Q: The target is a DUF4105 domain-containing protein from an unclassified Flavobacterium.

Target sequence: MKFENVQLDFYSNFLGESEIRLYCNEKDTEFKLNIFEKGPNSHEIIQLRQGENQIYHFSLWDGYFNQINHFLAERVSFIQLPKFIRDYQIGEGWDWNLFYEKITIAELDWVLNQMEYLVKNIDKYKMNFWNFDCVENLYLFLKIVKENNLQLHISKE

Starting minibinder: SLRRQIRFEGRRLAQLADYIERLAADVEDDGGRNPELVDIYDRARSSYERDFREFVRLVRRARQ

The two are predicted to dock like this:
Amino acid sequence: MKFENVQLDFYSNFLGESEIRLYCNEKDTEFKLNIFEKGPNSHEIIQLRQGENQIYHFSLWDGYFNQINHFLAERVSFIQLPKFIRDYQIGEGWDWNLFYEKITIAELDWVLNQMEYLVKNIDKYKMNFWNFDCVENLYLFLKIVKENNLQLHISKE
Amino acid sequence: SLRRQIRFEGRRLAQLADYIERLAADVEDDGGRNPELVDIYDRARSSYERDFREFVRLVRRARQ
């Protein structure tokens, strides 16, 4: 499949901790997660399996994403950052009543440009990351999303 | 594990504190005239206060 040479799971050793998922799907398919109320101000996402409803995802531990987001947030001023990067960095990532946000083509392009620089300069940066394989595979995943003109959403689960 | 969560959350709070300090400097340099920047600053401070309280609860739980 599109992702056969990409490791998509960097979360399974962290069960019980916060998970970041990047979901992709074809533009002609509906993106939808199953979110249900467990109580007042409490919601749960029933997570999709790979390919379920024609949706694929990259999954990583919030700690790994924090390190990537921190690198991205240092590249430009906060006002110039993509909204989802800035919101995550200031502790307001994704509304409590909505568990996901669409990533625009412009945001994806900016992130890809920064991640390309990061991956090409691994010797300079690898010690800043607990898992640089996660960095590299996220970059590969996002490249494929861009190359195939897929829709992209990010969720904190 | 609880110990890993504490380390991660402590690190994230430290990063957020650094960002708030930089935002404060940027707001001051502009004389508070950029409302978007002020809004980002205010939200970051609110998030820090909330997350710090949760961090303290996490540490107390680990000591039990």

A: All structures and binding effects here are computed predictions, not experimental measurements.

Q: The first variant is F8L, in the binder's first helix, where F8 lies against the target's D62, G63 and N66. What happens?

A: It scores above the starting design and becomes the reference. L8 keeps G63 and N66 but leaves D62, while the binder's R11 gains a hydrogen bond to target N66. Leucine may fit this stretch of target helix more easily than a rigid ring.

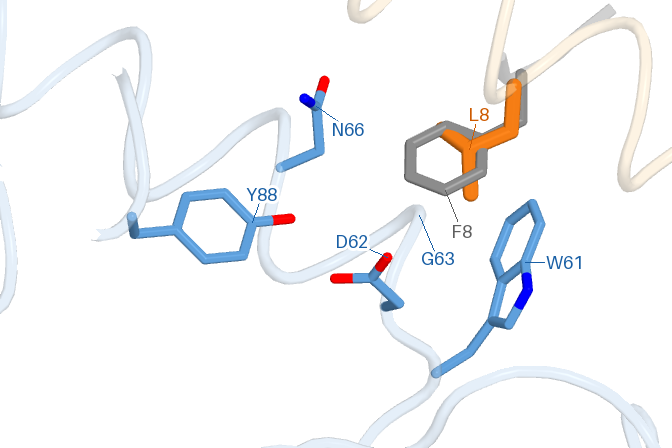
F8L beside target D62, G63 and N66, with the old side chain gray, the new one orange and target residues blue. Dashes in these pictures mark polar contacts in a single prediction; the text counts only contacts that most of the models share.

Q: Next come Y19F, L23Q and E36I. Y19 hydrogen-bonds to target H70 and touches A73, F78 and Q89; L23 meets F78, and E36, in the second helix, meets I79.

A: Predicted affinity falls. Of those partners, F19 keeps only F78, and neither Q23 nor I36 stays in contact. Losing the tyrosine hydroxyl and the nonpolar leucine could both matter.

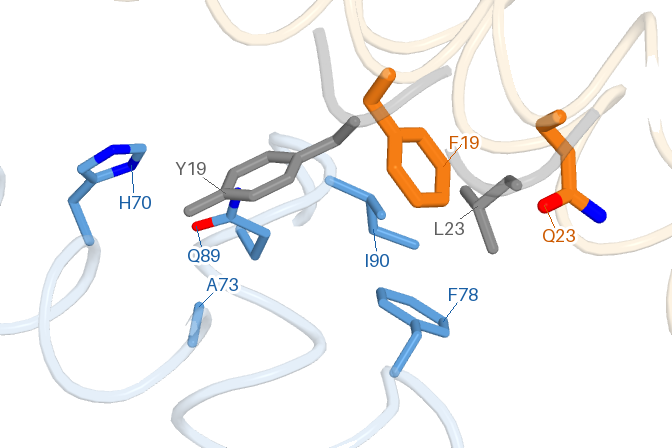
Y19F and L23Q with target H70, A73, F78 and Q89.

Q: What about E9R, R12Q, A25D and D51L? Only R12 is consistently near the target, close to its similarly charged K156.

A: This variant scores above the reference and replaces it. Q12 hydrogen-bonds to target Y88 and touches W94, L51 rests on G91 and W94, R9 grazes W94, and D25 has no partner. Relieved repulsion and added nonpolar contact are plausible reasons, though no single substitution can be credited.

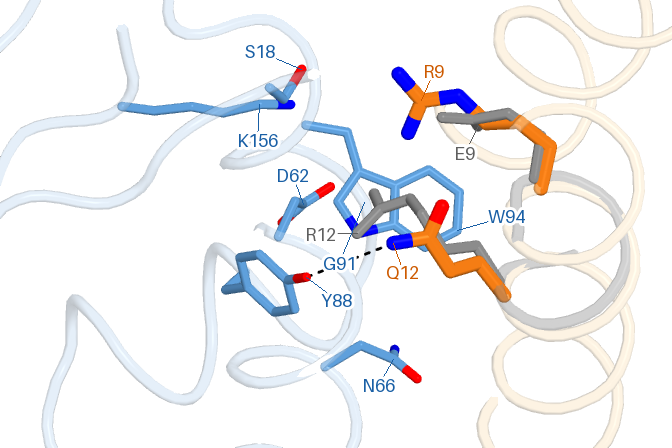
R12Q and E9R with target residues including Y88, W94 and K156.

Q: In the first helix, Q15 hydrogen-bonds to target N66 and leans on H70. How does Q15M do?

A: It scores below the reference. Methionine reaches both residues but loses the hydrogen bond, which suggests that filling the space is not enough at this polar spot.

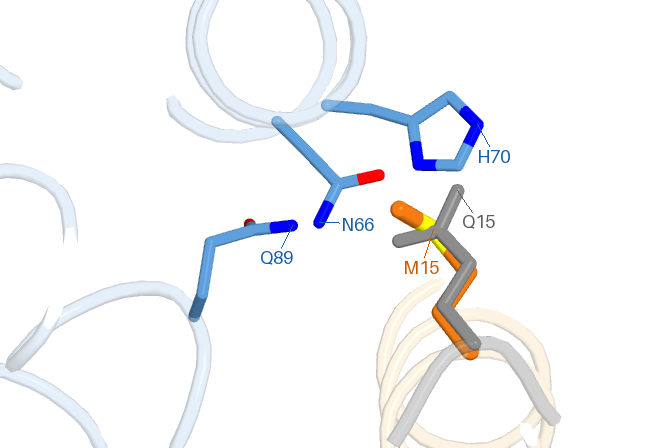
Q15M with target N66, H70 and Q89.

Q: Now L16Q, Y19R and R50Y. L16 touches target I90, Y19 hydrogen-bonds to H70 and Q89 and meets F78, and R50 forms a salt bridge with D95.

A: Predicted affinity falls. Q16 adds a hydrogen bond to the backbone of target I90 and R19 pairs with E74, but the bonds to H70 and Q89 are gone, and Y50 merely touches D95. The new polar pairings apparently do not repay the lost ones.

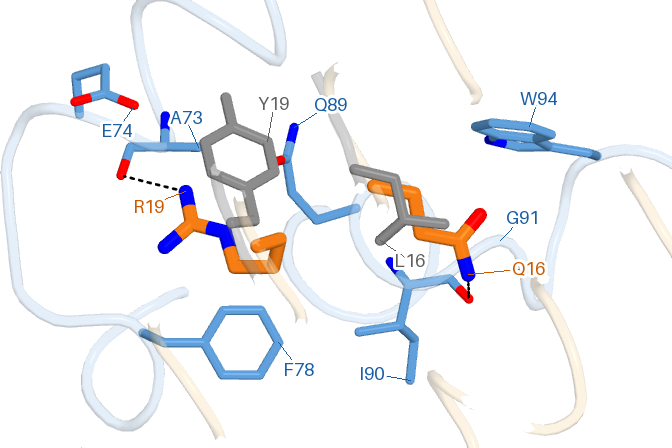
Y19R and L16Q with target residues including E74, F78, Q89 and I90.

Q: And R4L, L37W and R50N? R4 lies on target F14 and W61 and pairs with E17, L37 touches I79, and R50 pairs with D95.

A: The combination scores below the reference. L4 retains the aromatic neighbors and W37 still meets target I79, but N50 loses contact. Both salt bridges disappear, a likely cost.

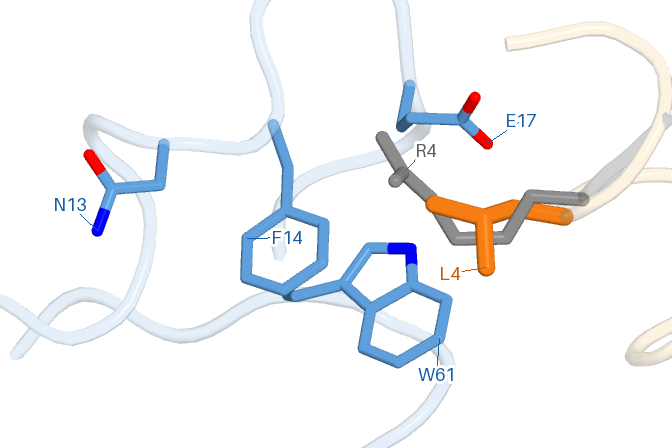
R4L with target N13, F14, E17 and W61.

Q: R43A, A44I and L51V all sit in the second helix. R43 forms salt bridges with target D87 and E92 and touches I90, A44 also touches I90, and L51 meets G91 and W94.

A: Predicted affinity rises, and this becomes the reference. A43 touches target I90 and E92, I44 lies against I90, and V51 loses contact. In the other helix, R7 now reaches target W130, Y19 regains A73, and R22 hydrogen-bonds to the A73 backbone. A better fit around I90 may reseat the binder enough to outweigh the lost salt bridges.

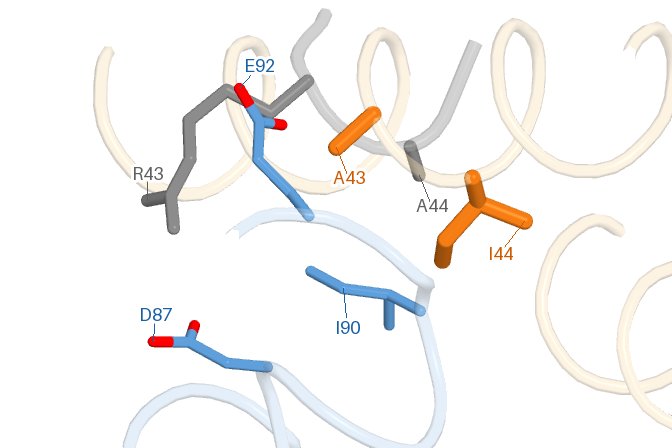
R43A and A44I with target D87, I90 and E92.

Q: Q15 still bonds to target N66 and touches H70. What does Q15N do?

A: It scores below the reference. N15 keeps H70 but loses the bond to N66, and the binder's R11 leaves target W130. Asparagine offers the same amide one carbon shorter, so reach seems to matter along with polarity.

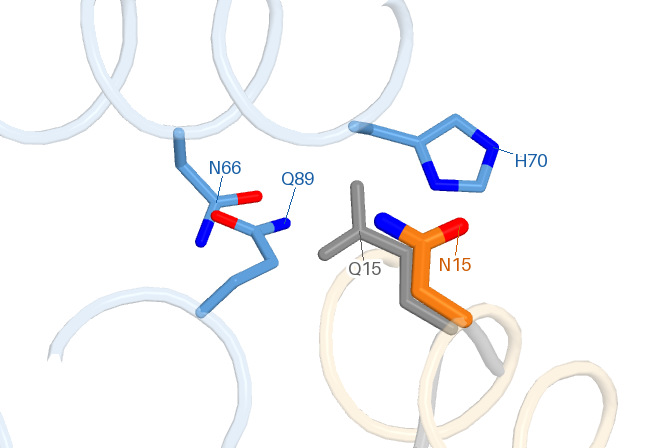
Q15N with target N66, H70 and Q89.

Q: Then R22Q, in the first helix. R22 hydrogen-bonds to the backbone of target A73 and V76 and lies along F78.

A: Predicted affinity falls sharply. Q22 only brushes F78, both backbone bonds vanish, and the binder's Y19 loses target H70 and A73. Arginine's length and multiple hydrogen-bond donors probably anchor this end of the helix, holding the tyrosine in place too.

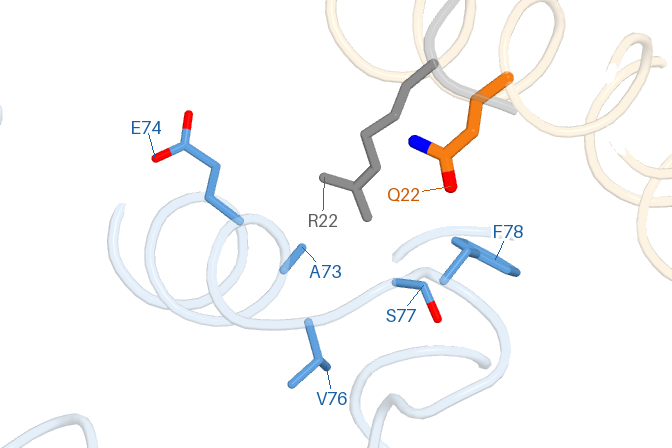
R22Q with target residues including A73, V76 and F78.

Q: Consider R4L, R7H, Y19F and A43G. R4 engages target F14, W61 and E17; R7 touches W130; Y19 bonds to H70 and Q89; A43 meets I90 and E92.

A: This scores far below the reference, and no reliable bound arrangement emerges, so new contacts cannot be read. The substitutions remove a charge and a hydroxyl that the interface used, and glycine tends to weaken helices; any of these could contribute.

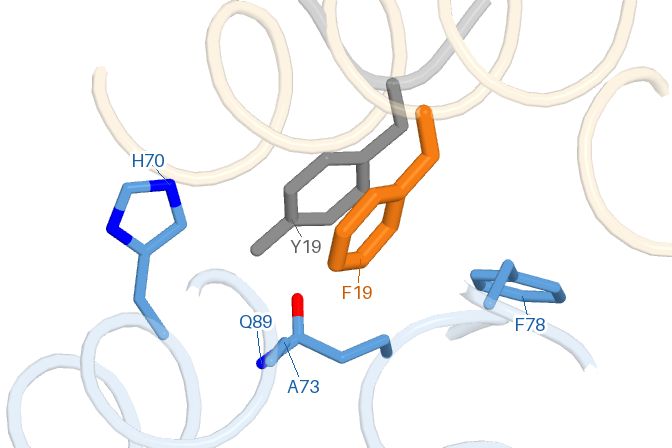
Y19F with target H70, A73, F78 and Q89.

Q: What of Q5I, Q15I and S47H? Q5 hydrogen-bonds to target E17, Q15 to N66, and S47 to the backbone of I90.

A: Predicted affinity falls a long way, and the binder's placement is uncertain. Isoleucine side chains cannot hydrogen-bond, and histidine may be too bulky where serine approaches the target's backbone.

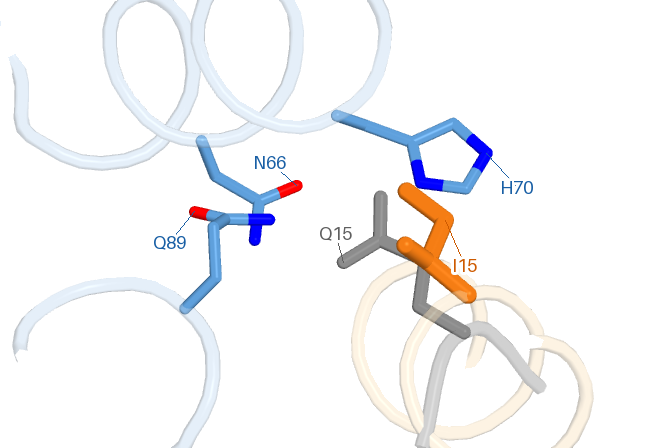
Q15I, laid onto the earlier design's pose, with target N66, H70 and Q89.

Q: Next are Q5N, L8I, I44V and S47D. Q5 bonds to target E17, L8 meets G63 and N66, I44 touches I90, and S47 bonds to that residue's backbone.

A: The variant scores well below the reference and docks differently. N5 and I8 lose contact, while V44 and D47 move to target W130, with D47 hydrogen-bonding to it. Even conservative swaps may undo the fit, though a negative charge at 47 could also be responsible.

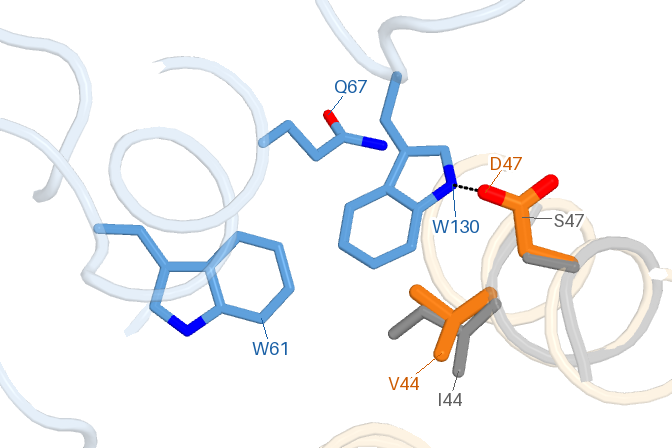
S47D and I44V with target W61, Q67 and W130, the old binder laid onto the new pose.

Q: How about S1N, Q5Y, L8V and S47Q? The backbone of S1, at the binder's tip, bonds to target E17, as does Q5. L8 meets G63 and N66, and S47 bonds to the I90 backbone.

A: Predicted affinity falls steeply, with no dependable model of the complex. Valine shortens the reach at 8, while tyrosine and glutamine add bulk at hydrogen-bonding sites, but their effects cannot be separated.

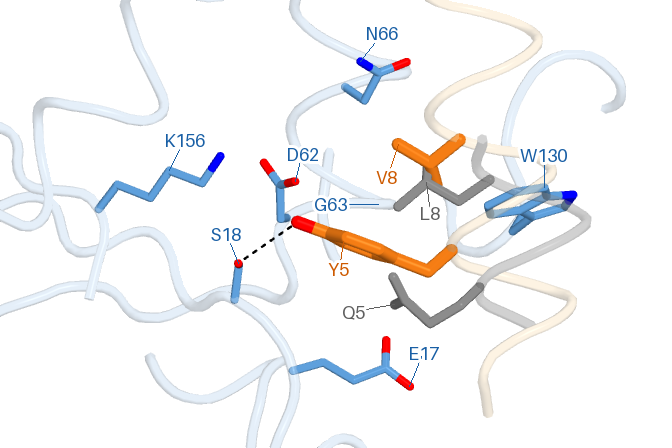
L8V and Q5Y with target residues including E17, G63 and N66.

Q: Now Q5H, Y19I and R22F. Q5 bonds to target E17, Y19 to H70 and Q89, and R22 to the backbone of A73 and V76.

A: They score far below the reference, leaving the binding position unresolved. Neither I19 nor F22 can supply its predecessor's hydrogen bonds, so the grip around target F78 probably suffers.

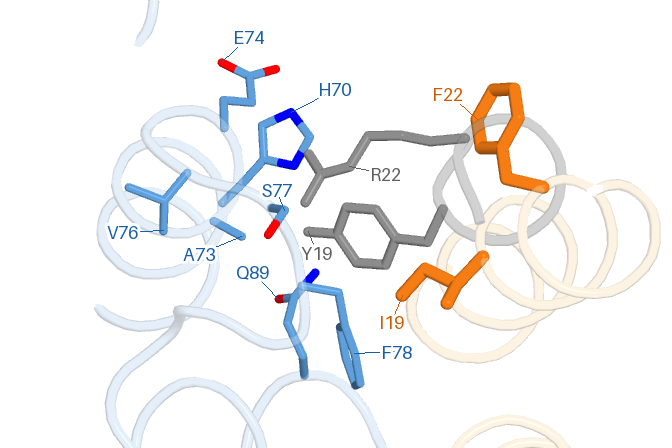
Y19I and R22F with target residues including H70, A73, V76, F78 and Q89.

Q: And R4K, Q15V and Y19F? R4 pairs with target E17 beside F14 and W61, Q15 bonds to N66, and Y19 to H70 and Q89.

A: There is a large fall in predicted affinity, and no trustworthy placement. Lysine preserves the charge, but valine and phenylalanine strip the polar groups from around target H70, a plausible cause.

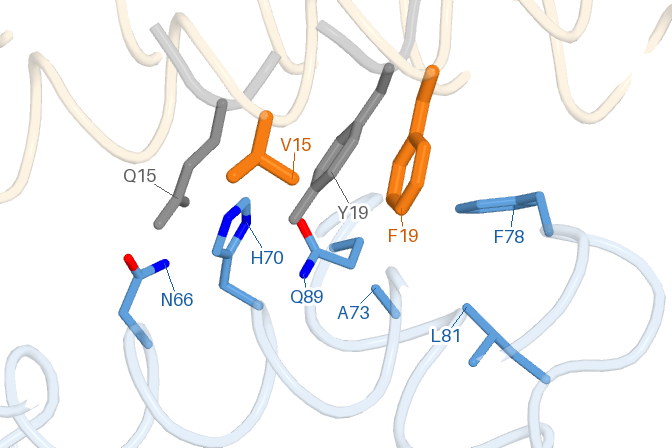
Y19F and Q15V with target residues including N66, H70, F78 and Q89.

Q: Take Q5N, Q12L and R22F. Q5 bonds to target E17, Q12 now only skims N66, and R22 bonds to the A73 and V76 backbone.

A: This variant scores far below the reference, and the model cannot settle where it sits. Losing R22 might suffice, given R22Q, although the other substitutions may add to the cost.

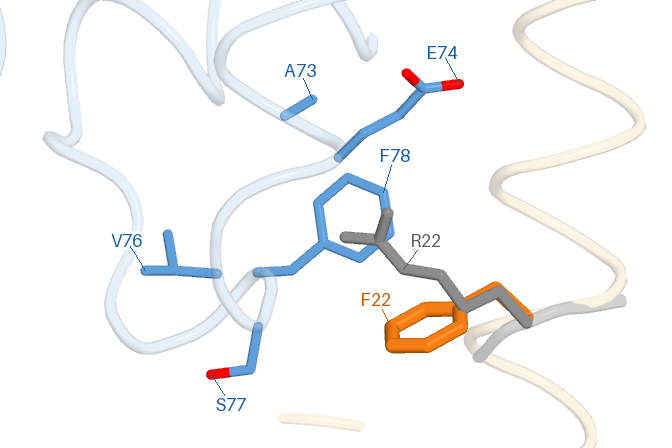
R22F, laid onto the earlier design's pose, with target residues including A73, V76 and F78.

Q: In the second helix, I40 rests against target F78 and R86. What does I40W bring?

A: Predicted affinity falls markedly. Tryptophan keeps both partners and adds target I79 and I90, but the binder's Y19 loses its bond to Q89 and its packing against H70, and R22 leaves F78. The large ring seems to enlarge its own footprint by displacing more valuable neighbors.

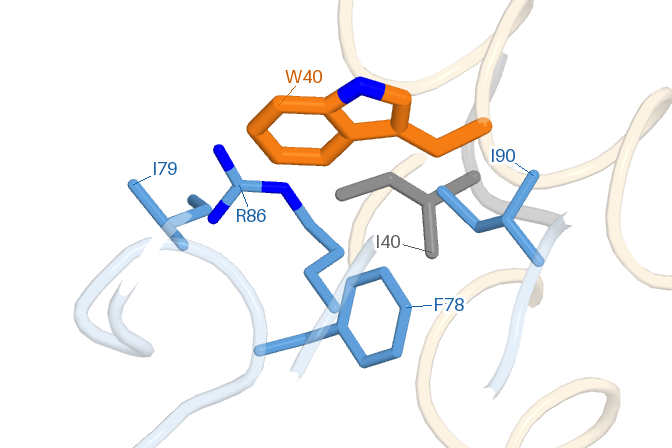
I40W with target F78, I79, R86 and I90.

Q: What about R9N, R11I and R50Q? R9 grazes target D62, R11 lies against W130, and R50 bonds to the backbone of G91.

A: The variant scores far below the reference and yields no convincing complex. Removing these arginines may weaken attraction to an acidic surface and cost the contacts with target W130 and G91, but that remains conjecture.

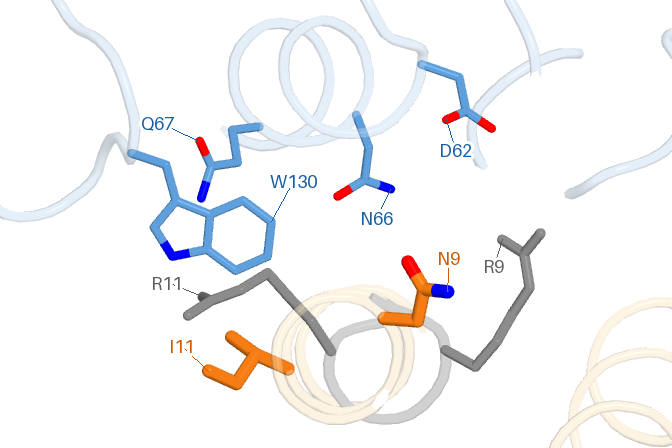
R11I and R9N, laid onto the earlier design's pose, with target D62, N66, Q67 and W130.

Q: Which design is best overall?

A: The one carrying F8L, E9R, R12Q, A25D, R43A, A44I and D51V, the last by way of leucine. It scores far above the start, and its interface is predicted with confidence.

Final sequence: SLRRQIRLRGRQLAQLADYIERLADDVEDDGGRNPELVDIYDAIRSSYERVFREFVRLVRRARQ

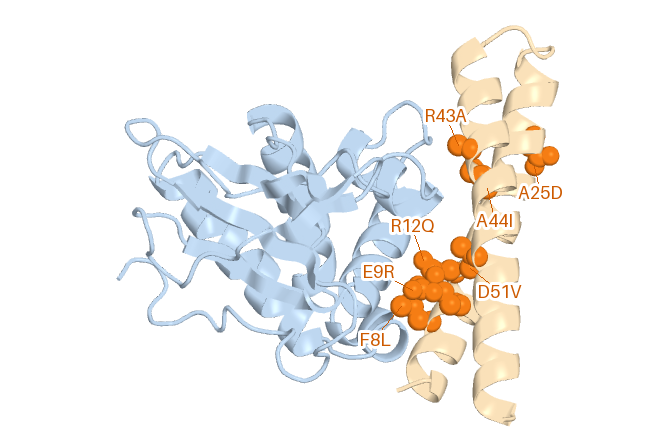
The final complex, with the target pale blue, the binder pale orange and side chains that differ from the start as orange spheres.

Q: What does this target want from a binder?

A: The predictions favor a first helix with polar groups at just the right reach. Single substitutions support R22 for the backbone of target A73 and V76, Q15 for N66, and leucine over phenylalanine at 8, against G63 and N66. Combined variants suggest keeping Y19 for target H70, Q89 and F78, R4 and Q5 for the patch around E17, and R7 and R11 against W130.

On the second helix, they favor moderate nonpolar side chains, with I40 against target F78 and R86 and the A43 and I44 pair around I90. The binder's S47 and R50 supply hydrogen bonds to the backbone of target I90 and G91, though neither is tested alone.

The predictions argue against shortening Q15 or R22, swapping hydrogen-bonding side chains for nonpolar ones, and placing a bulky ring at 40, where extra contact comes at the expense of Y19 and R22.